Scientist: The target is a PqqD family protein from Bdellovibrionota: MNPKIKSNISWQRIEDEVLIMDTAYQKKAHSLNSTASFIWEHCNGTNSIEDIAKLLSDNYETNLAESTEDVKEVINQLKSFDLLESF

The starting binder is a nanobody, numbered sequentially along its chain: QVQLQESGGGLVQAGGSLRLSCAASGQTSSIVFMGWFRQAPGKEREFVALINVRGGSAYYADSVQGRFTISRDNAETTVYLQMNSLKPEDTAVYYCAARLRFPGDSVLADWYWGQGTQVTVSS

A model of the two together, with the target as the first chain:
């Protein structure tokens, strides 16, 4: 499916990291590392996991299979923190 | 681990100024950002200002841009928030926060928080 950030989450990019104000999870600020921040910004509901993996592999000049596994892992963690719309 | 202690909160008239301080202790060499968040009654905690403790770059929420200034001392263990032209909507508990970075970066990292200091702006 196509991952999508929950519409009620306030976030902002600060340098190479995304800062999230997540009221659903512990009501605290969180930072995403640089790779996760790239993935996060493409979770717009129109990109598949495969689409995001291609963007990641192109941006970081990594192979697609490795990028696909990285995207899946990041998406699973974002889901576990309740940051993504249901899919 | 890091400990954060805020000070400088209080009651001030609209249009006035306050200066908040936050002293960090513990693993301060691992801090990459320090700054301020606030939470008004009945509202969500929101970003106010951050400073990159290594390069000195500062970042502000739109609502405080031009009115608030974040800075740090030469020892780089204390940050300040100079708040000018205060408005009643600036009333909140202000929290100092720090982003620490260690080798083996996790996907999602929590911030460390102080206990907060109350700022009340009367009209």
């Amino acid at each position: 499916m196509n991952p999508k950030i929950k519409s009620n989450i306030s976030w902002q990019r600060i340098e190479d990291e995304v800062l999230i104000m997540d009221t659903a999870y512990q009501k605290k600020a969180h930072s995403l590392n640089s790779t996760a921040s790239f993935i996060w910004e493409h979770c717009n509901g129109t990109n598949s996991i495969e689409d995001i993996a291609k963007l990641l592999s192109d941006n970081y000049e990594t192979n697609l299979a490795e990028s696909t596994e990285d995207v899946k892992e990041v998406i699973n963690q974002l889901k576990s923190f309740d940051l993504l719309e249901s899919f | 681990q890091v400990q954060l202690q805020e000070s400088g909160g209080g009651l001030v008239q609209a249009g006035g100024s306050l200066r908040l301080s936050c002293a960090a202790s513990g693993q301060t060499s691992s801090i990459v950002f320090m700054g301020w968040f606030r939470q008004a009654p009945g509202k969500e905690r929101e970003f106010v200002a951050l400073i990159n403790v290594r390069g000195g770059s500062a970042y502000y929420a739109d609502s405080v841009q031009g009115r608030f200034t974040i800075s740090r001392d030469n020892a780089e263990t204390t940050v300040y928030l100079q708040m000018n032209s205060l408005k009643p909507e600036d009333t909140a508990v202000y929290y100092c926060a720090a982003r620490l970075r260690f080798p083996g970066d996790s996907v999602l990292a929590d911030w460390y928080w102080g206990q907060g200091t109350q700022v009340t702006v009367s009209s």

Where do they meet?

Colleague: The nanobody's framework covers target strand residues L19, M21 and A29. CDR1 and CDR2 face the target's I14 and E15, while CDR3 runs along H30 to N33 and reaches helical V74, Q77 and F81. All structures and effects here come from comparing computed models of the interface, not from measurement.

Scientist: The first step makes F33→L and W111→F in the binder. F33 touches target I14 and E15; W111 covers L19, A29 and H30 and hydrogen-bonds to S31. Does binding strengthen, weaken or hold?

Colleague: It weakens greatly, by this estimate. L33 keeps only I14, and F111 loses H30 and S31. Phenylalanine lacks tryptophan's breadth and ring NH, which may matter.

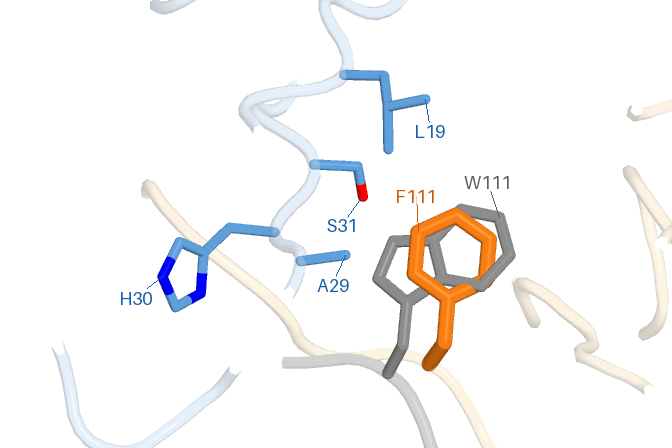
W111→F near target L19, A29, H30 and S31, with the old side chain gray, the new orange and the target blue. Dashes in these pictures mark polar contacts in a single prediction; some don't hold up in repeat predictions, and the text doesn't count them.

Scientist: Back at the start, assume F33→Y and V107→P. CDR3's V107 contacts target V74 and Q77 and bonds backbone to backbone with N33. Is binding predicted to drop?

Colleague: No, it's predicted to rise, making this the incumbent, the best design so far. Y33 hydrogen-bonds to E15, and P107 keeps valine's contacts. The added hydroxyl suits a carboxylate, and proline may stiffen the loop.

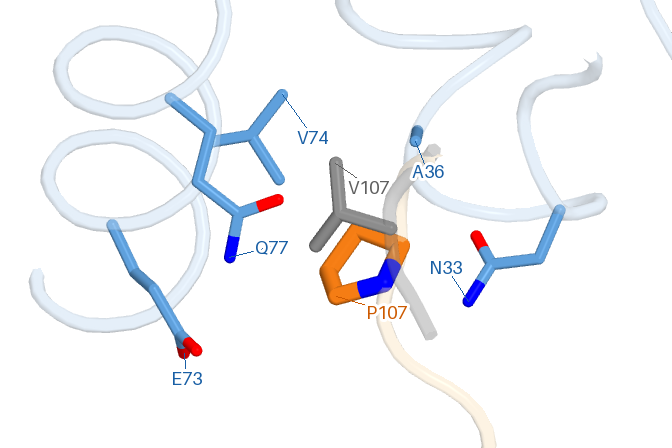
V107→P beside target N33, A36, E73, V74 and Q77.

Scientist: Next, R101→P, L108→I and D110→S in CDR3. R101 now has no stable partner, L108 touches target H30, L32 and F81, and D110 hydrogen-bonds to H30. Where does this land against the incumbent?

Colleague: Above it in the predictions, so all three carry forward. I108 also reaches Q77 and L78, S110 keeps the H30 bond, and P101 makes no lasting contact. Isoleucine may fit better, but the credit can't be divided.

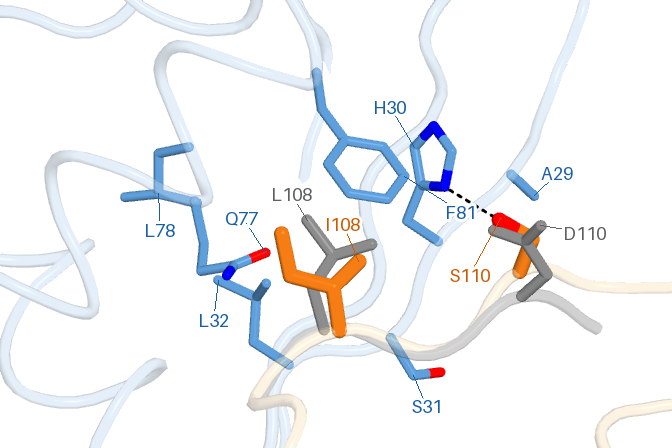
L108→I and D110→S among target A29 to L32, Q77, L78 and F81.

Scientist: What's your estimate for F102→S with I108→T? CDR3's F102 lies against target E17 and S31 to N33; I108 sits between strand and helix.

Colleague: Much weaker predicted binding. The model can't place the binder reliably, so new contacts are unknown. Making both hydrophobic side chains small and polar plausibly removes the loop's anchors.

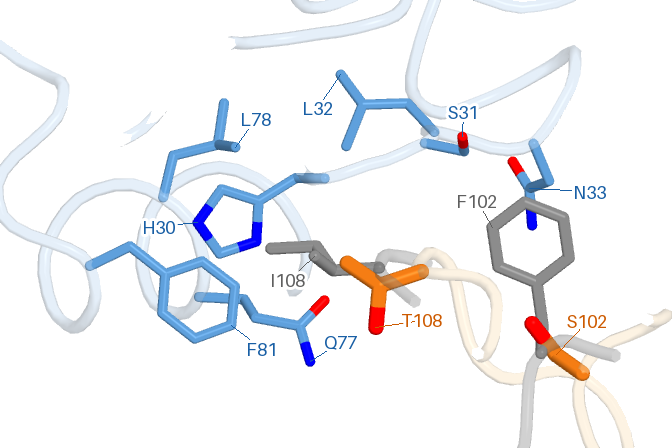
I108→T and F102→S near target H30 to N33, Q77, L78 and F81.

Scientist: Assume Y59→A, R99→S and F102→L. CDR2's Y59 touches target I14 and hydrogen-bonds to E15, R99 salt-bridges E17 and bonds to S31, and F102 covers the strand. Is a drop predicted?

Colleague: Yes, a steep one. A59 and S99 only graze the target, L102 shifts to F81, and the E15 hydrogen bonds vanish. Losing polar attachments probably lets the binder slide.

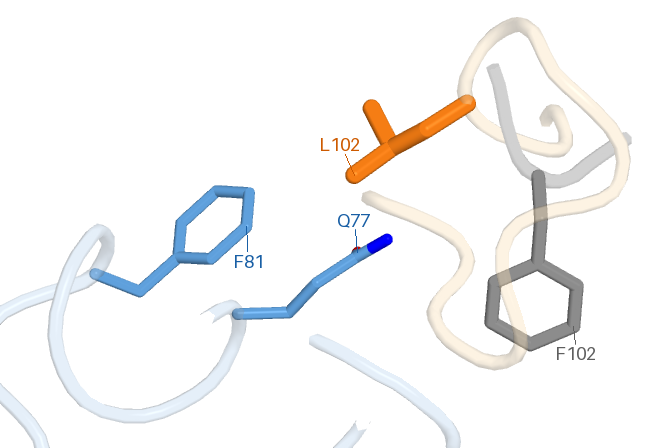
F102→L near target Q77 and F81, with the old binder laid onto the new pose.

Scientist: Where does Y33→L with F102→W land? Y33 bonds to target E15, and F102 spans E17 to N33 across the site.

Colleague: Far below the incumbent, as modelled. W102 keeps phenylalanine's partners, but L33 disengages and binder N52 also loses E15. That suggests the E15 bonds matter, though tryptophan's bulk could contribute.

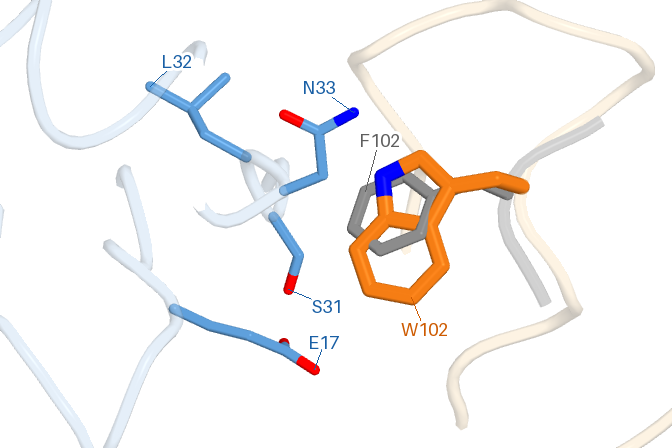
F102→W against target E17, S31, L32 and N33.

Scientist: Do Y59→L, P107→A and A109→N strengthen, weaken or preserve binding? Y59 holds target I14 and E15, P107 touches V74 and Q77, and A109 pairs its backbone with S31.

Colleague: They weaken it, by this estimate. N109 keeps the pairing, but L59 loses E15 and A107 loses V74. The missing hydroxyl and reduced helix coverage are both plausible causes.

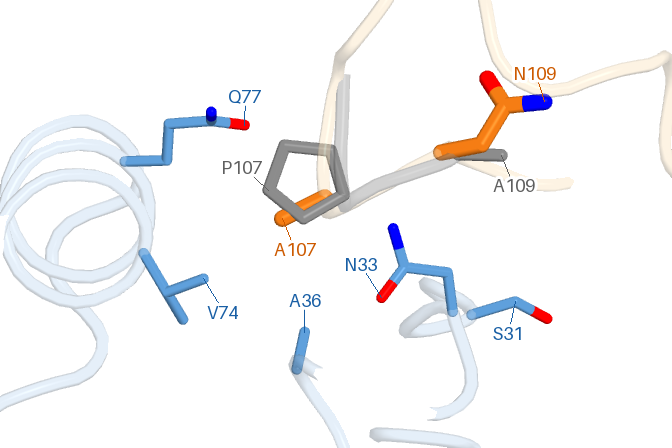
P107→A and A109→N near target S31, N33, A36, V74 and Q77.

Scientist: Suppose R99→K and S106→A. R99 engages target E17 and S31, while S106 brushes N33. Is binding predicted to fall?

Colleague: Yes, it is. A106 gains a backbone bond to N33, and K99 keeps the salt bridge but loses the S31 hydrogen bond. Arginine's broader guanidinium group may serve both partners better.

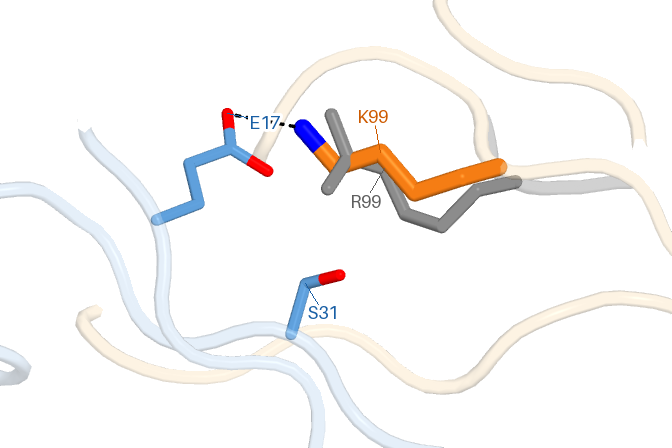
R99→K beside target E17 and S31.

Scientist: How does Y33→R, R99→K and F102→G rank? The originals hold target E15, E17 and the stretch from S31 to N33.

Colleague: Far below the incumbent in the predictions. R33 forms salt bridges with E15 and E17, and K99 keeps E17, but G102 loses its contacts. Added charge pairing apparently can't replace the ring.

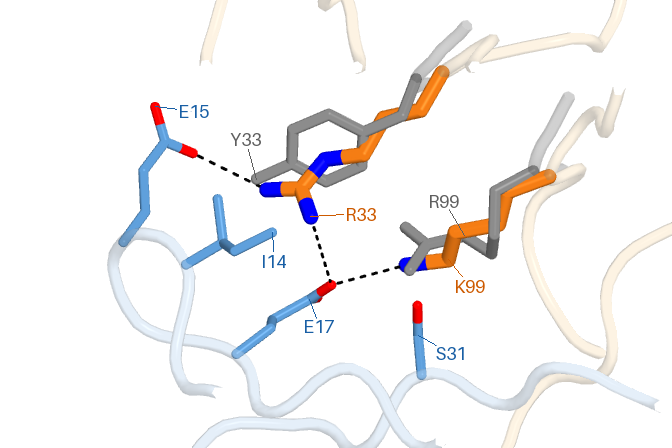
Y33→R and R99→K near target I14, E15, E17 and S31.

Scientist: Your estimate for Y33→M, N52→L and I108→D? Y33 and CDR2's N52 hydrogen-bond to target E15, and I108 nestles by L32 and F81.

Colleague: Binding weakens sharply, by this estimate. Neither M33 nor L52 bonds to E15. D108 bonds to H30 but leaves L32, and a carboxylate is probably costly in that largely nonpolar pocket.

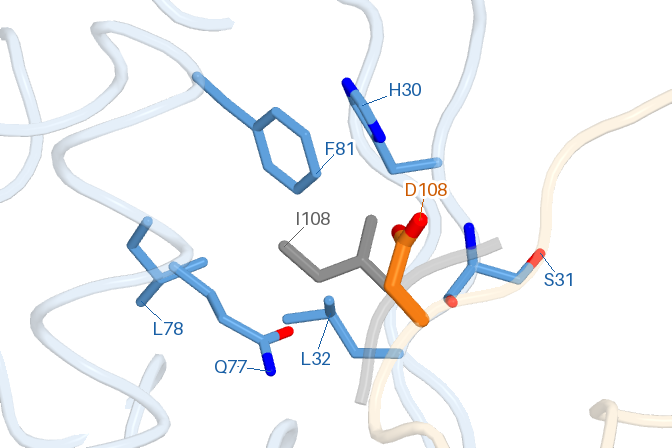
I108→D among target H30 to L32, Q77, L78 and F81.

Scientist: Assume S106→N and P107→F. S106 skims target N33, and P107 rests on V74 and Q77. Should binding drop?

Colleague: Yes, it's predicted to. N106 makes only glancing contact, while F107 spreads onto A36 and E73. Elsewhere, N52 loses E15 and I108 loses L78, so the larger ring may shift the binder.

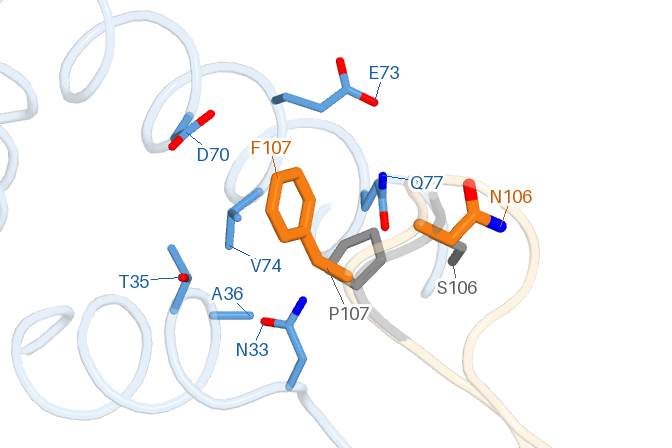
P107→F and S106→N near target N33, T35, A36, D70, E73, V74 and Q77.

Scientist: Where do the reversions Y33→F, P107→V and S110→D land? The current residues contact target E15, the helix at V74 and Q77, and H30, respectively.

Colleague: Below the incumbent, as computed. D110 still bonds to H30, but F33 can't hydrogen-bond to E15, and V107 trades V74 for A36. This supports the earlier substitutions as a group.

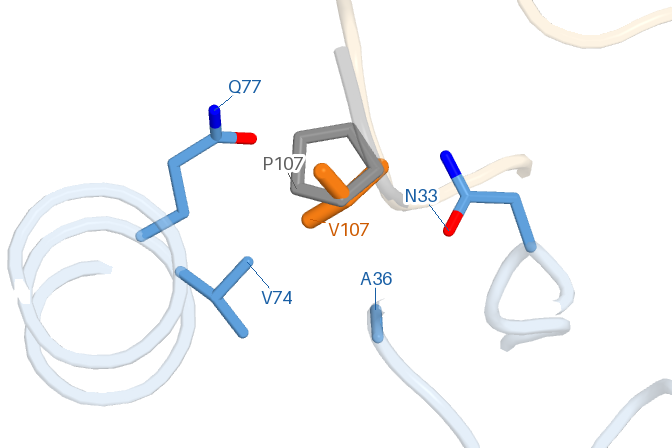
P107→V beside target N33, A36, V74 and Q77.

Scientist: What would G55→S and A109→I do to binding? CDR2's G55 has no regular partner, and A109 pairs with target S31's backbone.

Colleague: Strengthen it, by this estimate, giving a new incumbent. S55 grazes E15, I109 keeps the pairing, and S106 regains its N33 bond, though I108 loses Q77 and L78. The contacts don't clearly explain the gain; β-branched isoleucine may favor an extended backbone.

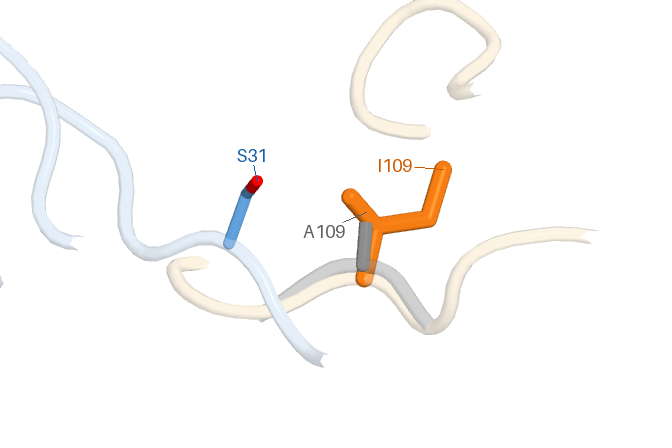
A109→I opposite target S31.

Scientist: Now assume L50→N, Y59→N and F102→W. CDR2's L50 and Y59 cover target I14, Y59 also bonds to E15, and F102 touches E17 and S31 to N33. Is a drop predicted?

Colleague: Yes, a large one. N50 disengages, W102 loses E17, and the E15 bonds from positions 33, 52 and 59 disappear. Asparagines are probably too short and polar to cover I14 well.

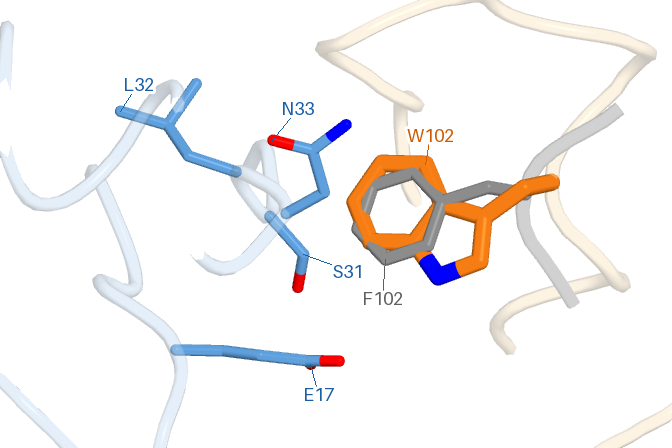
F102→W near target E17, S31, L32 and N33.

Scientist: Where does D105→N with P107→Y land? D105 brushes target N33, and P107 contacts V74 and Q77.

Colleague: On par in the predictions, so the incumbent stays. N105 grazes Q77, while Y107 adds T35, A36 and E73 and hydrogen-bonds to D70. Those gains may merely offset losing proline's rigidity.

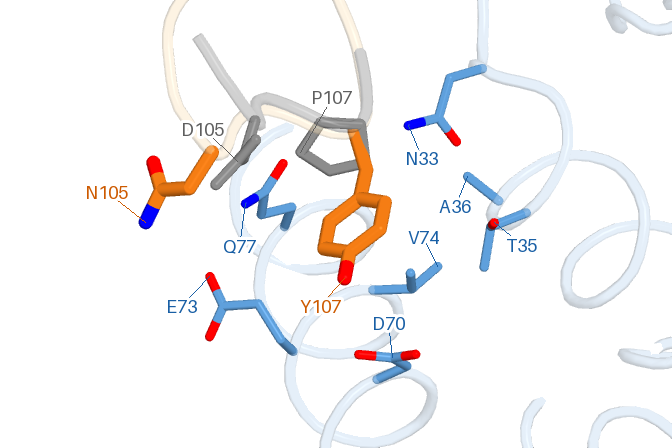
P107→Y and D105→N near target N33, T35, A36, D70, E73, V74 and Q77.

Scientist: Your estimate for Y59→P and I109→L? Y59 engages target I14 and E15, and I109 pairs with S31.

Colleague: Weaker predicted binding. L109 keeps the pairing, but P59 touches only I14. Binder S57 picks up an E15 bond, apparently without making up for the tyrosine.

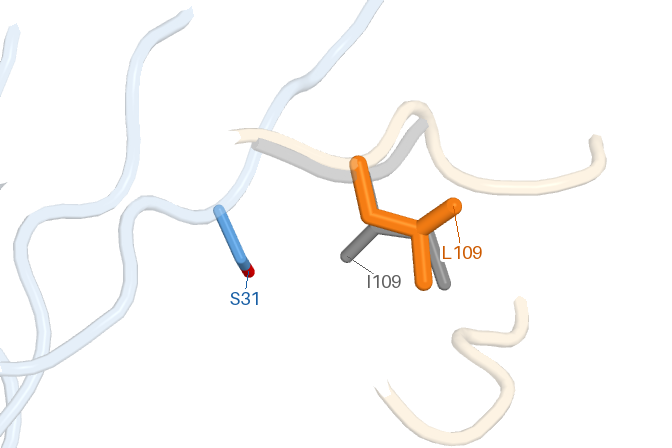
I109→L opposite target S31.

Scientist: Suppose P107→G and I108→H. P107 lies on the target's helix, and I108 touches H30, L32 and F81. Does predicted binding fall?

Colleague: Yes, heavily. G107 keeps the N33 backbone bond but loses V74 and Q77. H108 retains its neighbors and bonds to H30, yet a looser loop and a more polar pocket residue probably outweigh that.

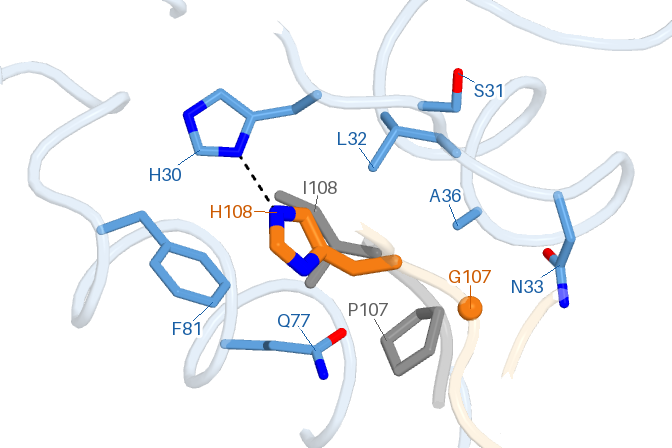
I108→H and P107→G near target H30 to N33, A36, Q77 and F81.

Scientist: And P107→L with I108→A, starting from those same contacts: where does that land?

Colleague: Far below the incumbent, as modelled. L107 keeps its helix contacts and adds A36, but A108 hardly reaches L32 or F81. An underfilled pocket is the likelier cause.

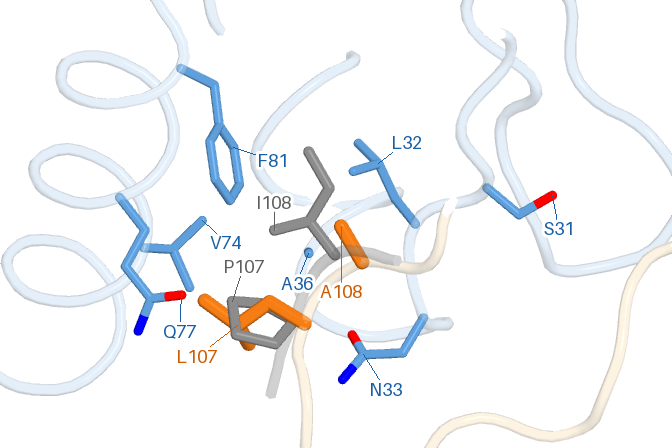
P107→L and I108→A near target S31 to N33, A36, V74, Q77 and F81.

Scientist: Do F102→G, S106→I and P107→V strengthen, weaken or preserve binding? F102 covers target E17 and S31 to N33, S106's backbone bonds to N33, and P107 touches V74 and Q77.

Colleague: They weaken it greatly, by this estimate. V107 keeps its partners, but I106 loses the bond and G102 loses contact. As with the earlier glycine there, the missing ring seems costly.

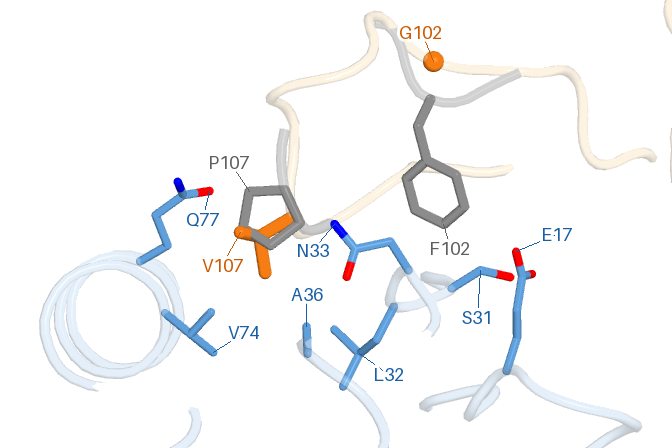
P107→V and F102→G near target E17, S31 to N33, A36, V74 and Q77.

Scientist: Which design comes out best overall?

Colleague: The one carrying F33→Y, G55→S, R101→P, V107→P, L108→I, A109→I and D110→S. Its modelled interface is confident, and it is predicted to bind far better than the start: QVQLQESGGGLVQAGGSLRLSCAASGQTSSIVYMGWFRQAPGKEREFVALINVRSGSAYYADSVQGRFTISRDNAETTVYLQMNSLKPEDTAVYYCAARLPFPGDSPIISWYWGQGTQVTVSS

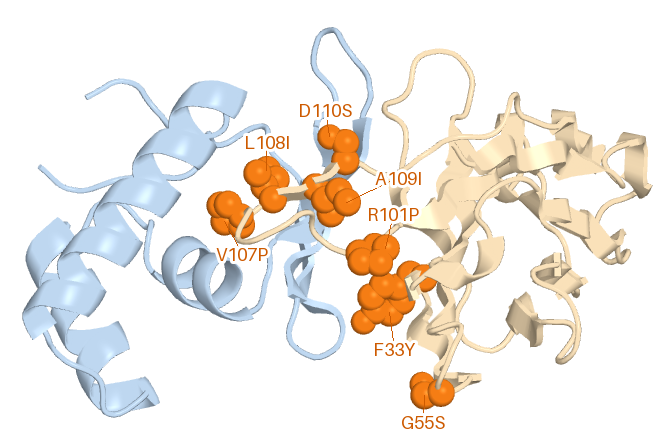
The final complex, with the target pale blue, the binder pale orange and side chains that differ from the start as orange spheres.

Scientist: So what does this target want from a binder?

Colleague: Substitutions always came in groups, so individual preferences are inferred. The predictions favor hydrogen bonds to target E15 from binder Y33, N52 and Y59, hydrophobic cover for I14 from L50, and arginine at 99 facing E17. In CDR3 they favor phenylalanine at 102, isoleucine at 108 against L32 and F81, and tryptophan at 111 over L19 and A29. Positions 107 and 109 pair their backbones with N33 and S31; proline and isoleucine suit them, and tyrosine at 107 is tolerated alongside N105.

The predictions disfavor shrinking 102, putting small or polar residues at 108, and stripping the hydrogen-bond donors around E15. Extra contacts or salt bridges elsewhere don't appear to make up for those losses.